A minibinder against the MarR/EmrR family regulator emrR

The starting design was a 63-residue minibinder that laid two helices and their connecting loop against emrR, a DNA-binding transcriptional regulator from Caudoviricetes.

Target sequence: MITITKPVFSDNAKKVLKHLQENQGKDETFKDIAKAVHLTDKATNCIITSSLVRKGYAVRELQPDGGTNFIRLTDEGMKVDPEITVTYTK

Starting binder: MNEKEEKEKILEAFVEDELVLMFEEKVAEEDGETTEEEAEEELEEFKEKYGEALYEFYRELLL

Here is the predicted structure of the unmutated complex.
């Protein structure tokens, strides 16, 4: 029997998710988040796509005037434990 | 669906999550700005480039 357990979120994705969970209600772009968690703008924007939006934990809120989107947690994003793991057993 | 097909489907999901973790490590070293569309394209390019090899590695290990 082979069992593999790994984190769902990368270390940097955990930082981004925790920040958003602790600052619900704030209007933050990906650049605001990057500054707060001390990551590059690119790394942060990529994480938002790959770990948060893709999995349904966040959405990008379109701005009517074409400004940079705000990042919002979904209900699932507000509840998810950033430290969850996933296990695959053969 | 049989047991083998079920395991392959679960394996595909596992591999995609692993690709995402690898992708996020790769971009952590990169500077510059990326639009939302470019971030999506970079993820898909990474999955296309490395996905088959990683899938076959885990398939051989786990199945």
């Amino acid at each position: 029997m082979i069992t593999i357990t790994k984190p769902v979120f990368s270390d940097n994705a955990k930082k981004v998710l925790k920040h958003l969970q602790e600052n619900q209600g704030k209007d933050e772009t990906f650049k605001d988040i990057a500054k707060a968690v001390h990551l590059t703008d690119k790394a942060t924007n990529c994480i938002i796509t790959s770990s948060l939006v893709r999995k349904g934990y966040a959405v990008r809120e379109l701005q009517p005037d074409g400004g940079t989107n705000f990042i919002r947690l979904t209900d699932e994003g507000m509840k998810v434990d950033p430290e969850i793991t996933v296990t695959y057993t053969k | 669906m049989n047991e083998k097909e079920e395991k392959e489907k679960i394996l595909e999901a596992f591999v995609e999550d692993e690709l995402v973790l690898m992708f996020e490590e790769k971009v952590a070293e990169e500077d510059g700005e990326t639009t939302e569309e470019e971030a999506e394209e970079e993820l898909e390019e990474f999955k296309e480039k490395y996905g088959e090899a990683l899938y076959e590695f885990y398939r051989e290990l786990l199945l």

On the binder's first helix, E24 hydrogen-bonded to target S10, S50 and S51, while E16, D17 and E18 paired with basic side chains. The loop met target K42, and the second helix lay across target C46, T49 and S50. All structures and binding outcomes here were computed, with no affinity measurements behind them. Each variant was made from the best design so far, called the parent, and changes always name binder residues.

1. A13->E changed a residue with no steady contact, and E40->S one that lay against target T49. Predicted binding was about the same, so the parent stayed. E13 grazed target Y88 and S40 hydrogen-bonded to target R54, which swapped its salt bridge from binder E16 to E44, perhaps an even trade.

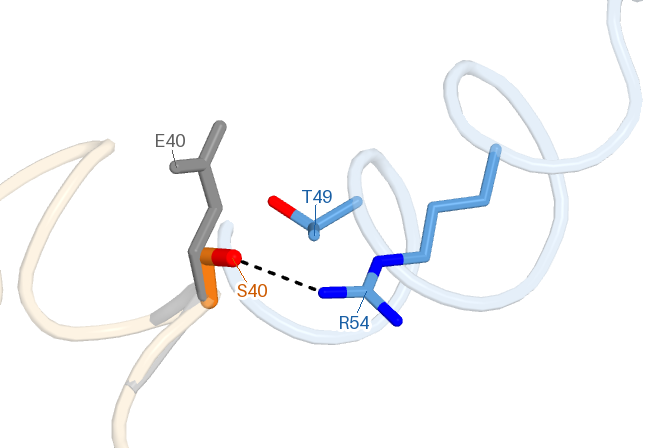
E40->S is shown near target T49 and R54, with the old side chain gray, the new one orange and target residues blue. Each close-up shows one of several predicted models, with close polar atoms joined by dashes; a bond that most other predictions lack is treated as absent in the text.

2. F14->L altered packing against target I4, K6 and Y88, while L21->I, A39->S and L43->F altered contacts with target S10, C46 and S50, respectively. The set was predicted to be neutral and was dropped. I21 added target P7, S39 hydrogen-bonded to target T49 and F43 reached target R54, possibly offsetting L14's shift away to target V86.

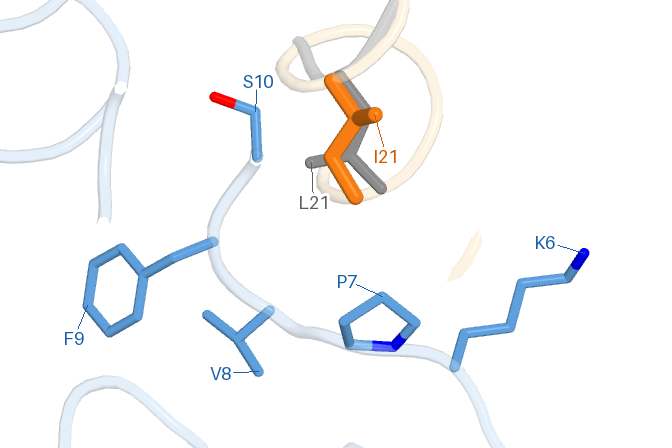
L21->I is shown beside target K6 through S10.

3. E24->T shortened the residue bonded to the target serines, and L43->N put an amide where leucine had met target S50. Predicted binding was far weaker. T24 still hydrogen-bonded to target S10 but no longer to S50 or S51, and N43 made only glancing contact. Threonine was probably too short to span the site, though the lost leucine packing may also have mattered.

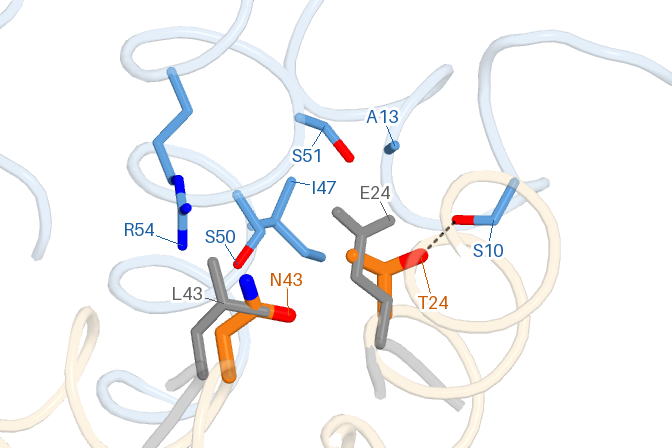
E24->T and L43->N are shown with target S10, S50, S51 and R54.

4. E24->R reversed the charge facing the target serines, E30->M removed a salt-bridge partner of target K42, and L63->V changed a residue skimming target Y88 and K90. Together they were predicted to be strongly deleterious. The binder could not be placed reliably, plausibly because arginine cannot accept hydrogen bonds as a carboxylate does.

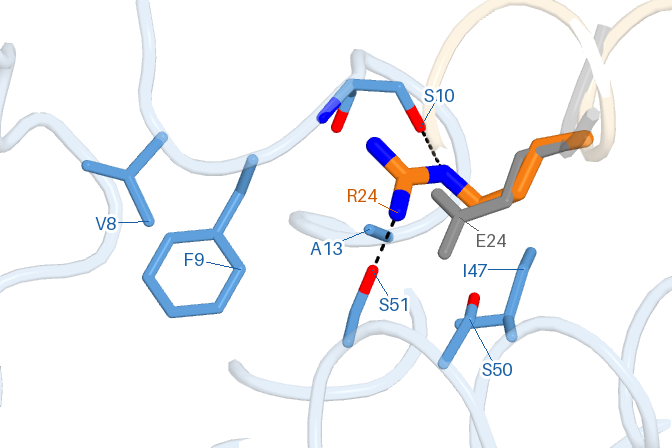
E24->R is shown among target S10, I47, S50 and S51.

5. F14->L again replaced the ring against target I4, K6 and Y88, now with E36->A, at a residue bonded to target R60 and N69. Predicted binding was stronger, and this variant became the parent. L14 kept the ring's partners, A36 still touched target R60, and binder E40 gained a salt bridge to target R54. The bridge to target R60 therefore seemed dispensable, although neither change could be credited alone.

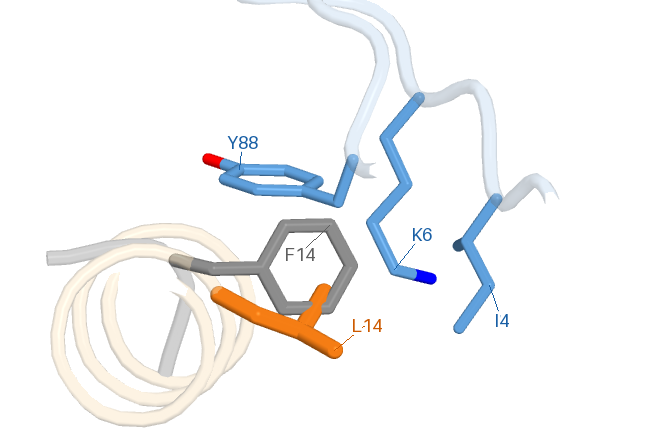
F14->L is shown against target I4, K6 and Y88.

6. E24->R at the target serines came with V27->A, which trimmed a contact with target A43 and C46. Alongside were D31->E, at the fringe of target T40 and K42, and E42->D, at a salt bridge to target K42. Predicted binding was much weaker. No dependable pose emerged, and the repeated loss of E24 was the likeliest cause.

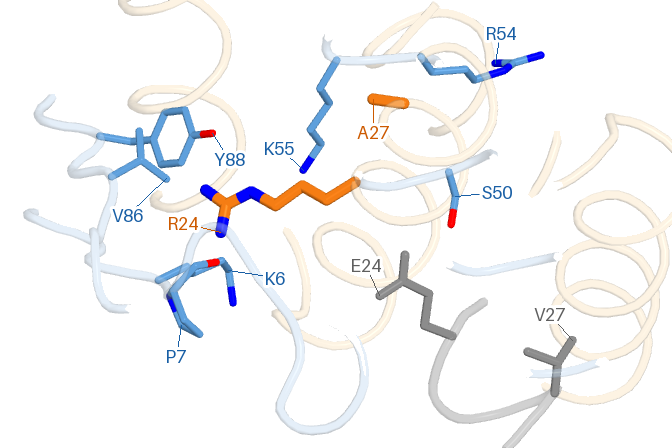
E24->R and V27->A are overlaid on the parent's pose, with target K6, S50, R54 and Y88 among the residues drawn.

7. D17->Y replaced a hydrogen-bond partner of target Y88, E18->D shortened the acid paired with target K6, and E24->Y put a ring at the target serines. The combination was predicted to be severely deleterious. The binder's position became uncertain, perhaps because a bulky, neutral tyrosine could not reproduce the glutamate's bonds.

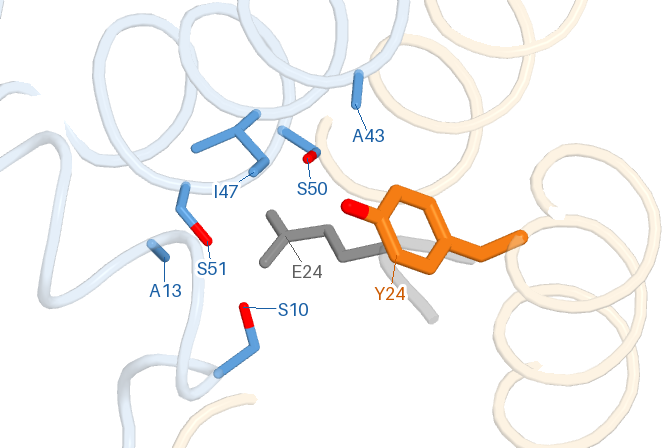
E24->Y is overlaid on the parent's pose near target S10, I47, S50 and S51.

8. A28->F enlarged a residue just touching target N12, T40 and A43, E33->R reversed the charge paired with target K31, and A39->E placed an acid against target C46. Predicted binding fell sharply. With no trustworthy pose, crowding at the former alanines and repulsion from target K31 were only candidate explanations.

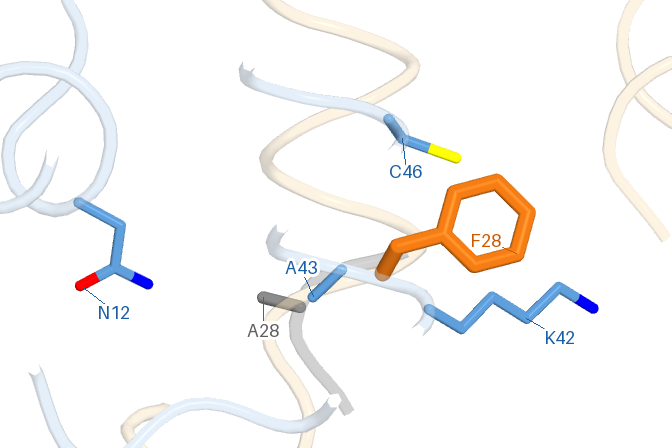
A28->F is shown with target N12, K42, A43 and C46.

9. A13->S and A28->L changed residues that brushed target Y88 and the target N12 region, respectively, while E44->Q neutralized a partner of target R54. The variant had weaker predicted binding. S13 stayed peripheral, L28 settled against target N12, and Q44 held no steady contact. The added packing may not have repaid the lost salt bridge.

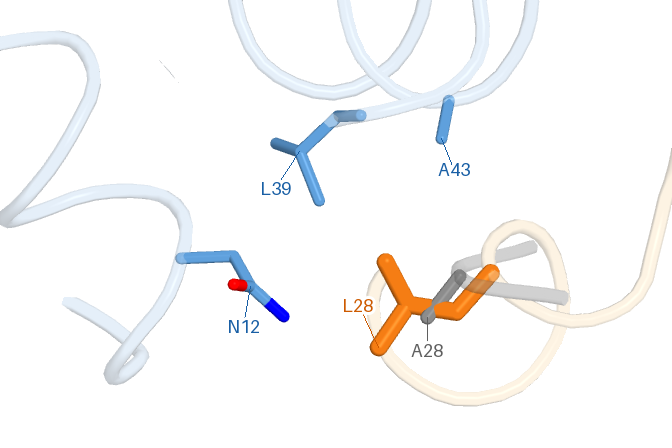
A28->L is shown beside target N12, L39 and A43.

10. V20->A trimmed a contact with target S50, L21->I reshaped one with target S10, and L43->F enlarged the residue over target S50 and R54. These changes were predicted to be beneficial and were carried forward. A20 and F43 kept those partners, and I21 spread across target P7, F9 and S10, although binder L14 lost its packing. I21 and F43 had also appeared in neutral variant 2, so context probably mattered, with the smaller A20 perhaps making room for the ring.

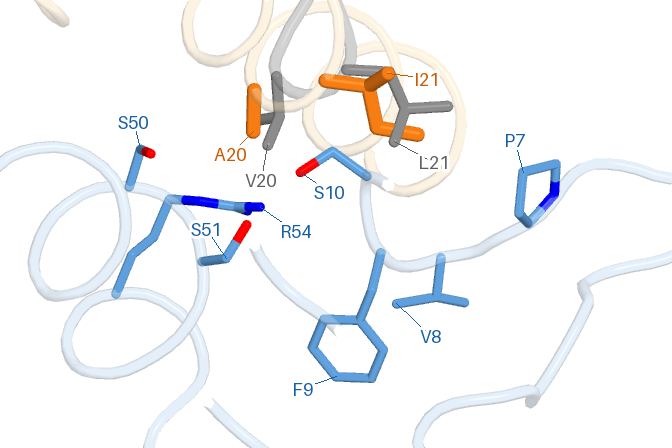
L21->I and V20->A are shown with target P7, F9, S10 and S50.

11. K7->Y and A36->L changed residues resting on target Y88 and R60, respectively. E16->Y and D17->Q removed acids paired with target R54 and, for D17, target K55 too. Predicted binding was far weaker. Y7 moved to target K90 and L36 stayed on target R60, while Y16 and Q17 hydrogen-bonded to the target's S50 backbone and K55. These neutral bonds may have been poor substitutes for salt bridges, and binder A20 and I21 also lost packing.

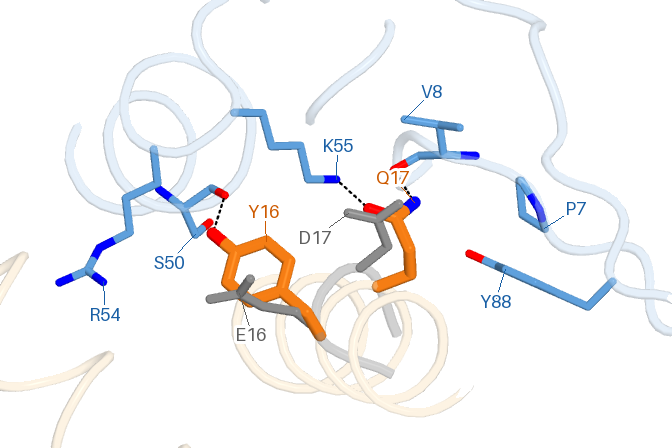
D17->Q and E16->Y are shown near target V8, S50, R54 and K55.

12. In the loop, E33->S removed an acid that paired with target K31 but sat near the like-charged target D41, and T35->S changed a residue grazing target N45. The pair was predicted to be neutral and was not kept. Both serines touched only lightly, while binder G32 gained a backbone hydrogen bond to target K42. That bond and reduced repulsion may have balanced the lost bridge.

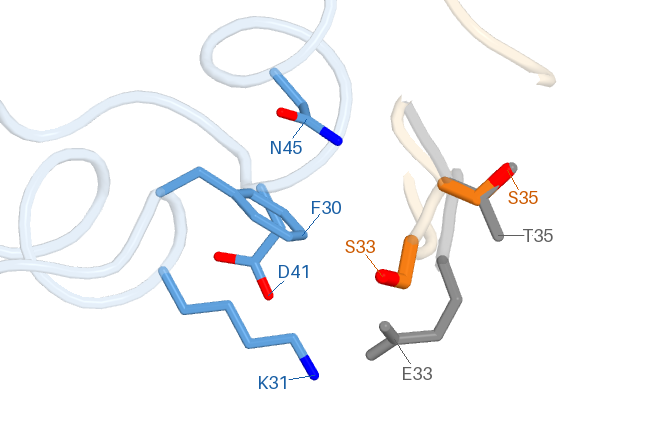
E33->S and T35->S are shown with target F30, K31, D41 and N45.

13. I21->F enlarged the residue on target P7, F9 and S10, and A28->S changed one skimming target N12. E33->L removed the bridge to target K31, and Y58->W replaced a tyrosine that touched target I4 and hydrogen-bonded to target K6. Predicted binding was weaker. F21 kept the same partners, S28 and L33 hardly engaged, and W58 retained only packing on target K6. Losing the tyrosine's contacts may have contributed, as may binder E24's lost packing on target S10.

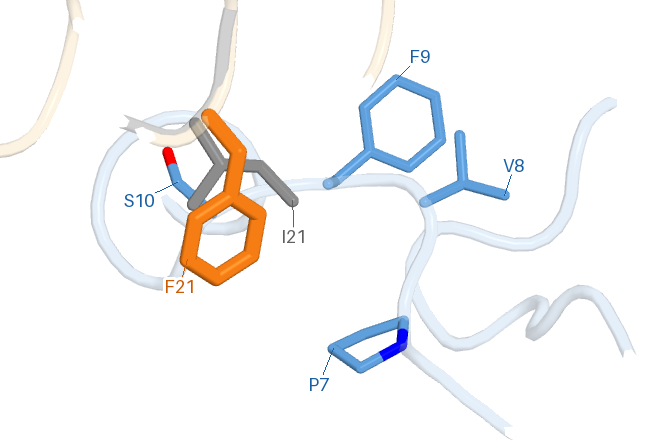
I21->F is shown against target P7, V8, F9 and S10.

14. I10->E changed a contact with target Y88, while E16->L and E33->S removed bridges to target R54 and K31. T34->V altered a residue lying on target K42 and bonded through its backbone to target N45. Predicted binding was stronger, making this the new parent. E10, L16 and S33 made only slight contact, V34 preserved the threonine's interactions, and binder L14 regained target Y88. The backbone bond from binder G32 reappeared, but it had brought no net gain in variant 12, so the contacts did not clearly explain the improvement.

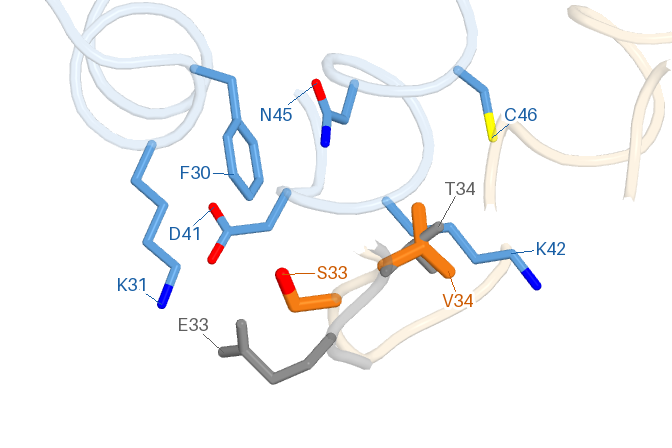
T34->V and E33->S are shown near target K31, D41, K42 and N45.

15. D17->Y removed the acid bridging target R54 and K55, and E24->M made the side chain at the target serines nonpolar. This was predicted to be highly deleterious. The complex had no well-defined arrangement, probably because neither replacement could sustain the original polar bonds.

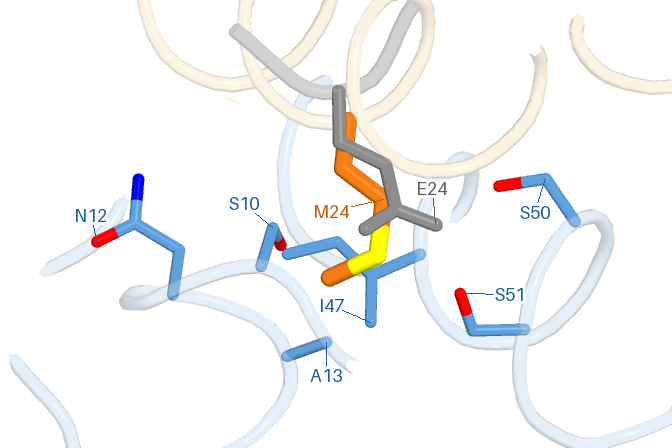
E24->M is overlaid on the parent's pose among target S10, I47, S50 and S51.

16. L14->Y and A20->Y introduced rings at contacts with target Y88 and S50, respectively. G32->Q replaced the glycine bonded to target K42, and L62->D put a charge against target I4 and Y88. Binding was predicted to be much weaker. No reliable placement was found, and crowding, loop strain or an acid on a hydrophobic patch could each have been responsible.

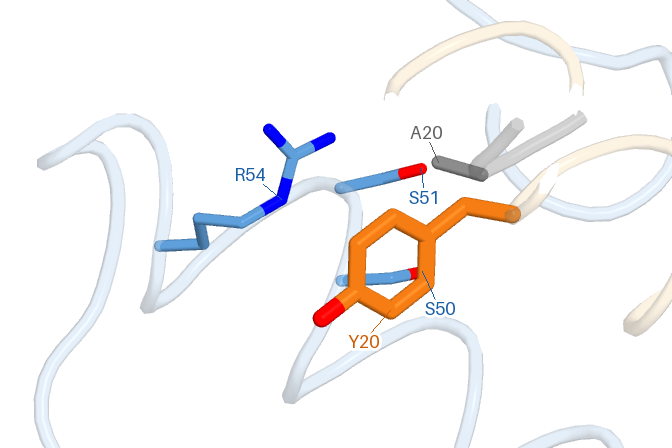
A20->Y is shown beside target S50, S51 and R54.

17. E24->D shortened the acid at the target serines, and V27->L enlarged the residue on target C46. The pair was predicted to be deleterious. Both new residues kept the old partners, and binder E30 lost its packing on target K42, so the contacts explained little. Aspartate may have preserved the bonds with poorer geometry, or leucine may have fitted less well.

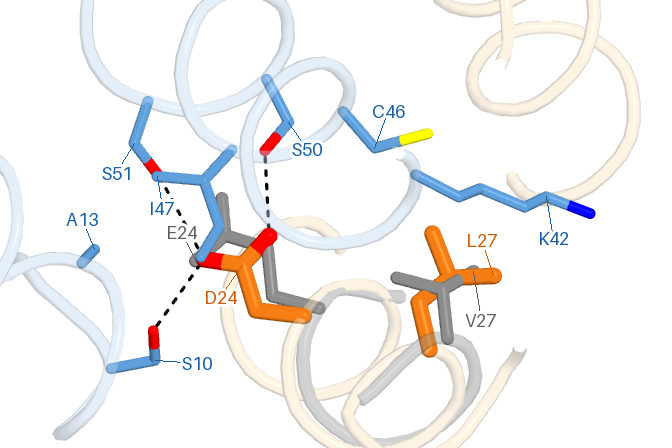
E24->D and V27->L are shown with target S10, K42, C46, S50 and S51.

18. E24->Y again put a ring at the target serines, this time with L61->F at a contact with target I4. Predicted binding was far weaker. The pose could not be resolved with confidence, which again suggested that the serine site needed a carboxylate.

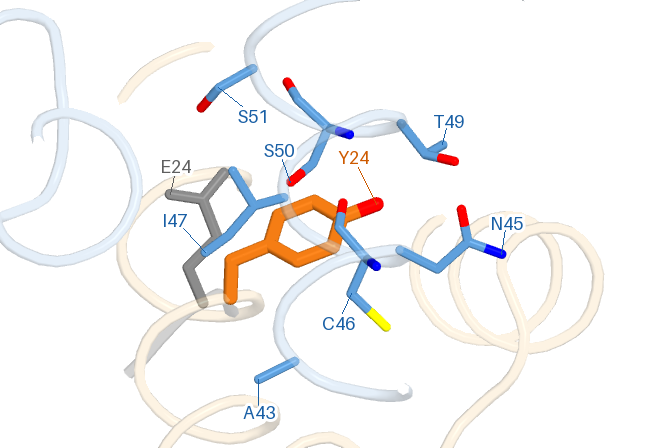
E24->Y is overlaid on the parent's pose near target C46, I47, S50 and S51.

The best design overall was variant 14, with far stronger predicted binding than the start. It carried F14->L and E36->A from variant 5, V20->A, L21->I and L43->F from variant 10, and its own I10->E, E16->L, E33->S and T34->V.

Final binder: MNEKEEKEKELEALVLDELAIMFEEKVAEEDGSVTAEEAEEEFEEFKEKYGEALYEFYRELLL

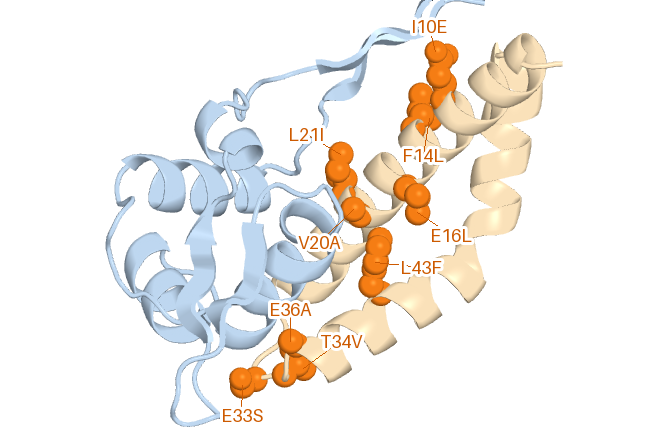
The final complex is shown with the target pale blue, the binder pale orange and side chains that differ from the start as orange spheres.

Above all, the predictions favored glutamate at binder position 24, accepting hydrogen bonds from target S10, S50 and S51 and lying against target I47. It was never changed alone, but every variant without it fared worse, and the one that kept a carboxylate suffered least. The best design also retained acids facing the target's basic residues: D17 for target R54 and K55, E18 for target K6, and E30 and E42 for target K42. The acids at binder positions 16, 33 and 36 were dispensable.

Around this polar center, the predictions favored a close hydrophobic fit: small A20 and aromatic F43 over target S50, branched I21 along target P7, F9 and S10, and F23, V27 and A39 around target C46. Binder leucines 14, 61 and 62 covered the target's I4 and Y88 patch, Y58 bonded to target K6, and G32 and V34 held the loop through backbone bonds. Judging from grouped changes, the things to avoid were losing the acid at binder position 24 or 17, adding bulk at 20 or 28, and placing a charge at 39 or 62.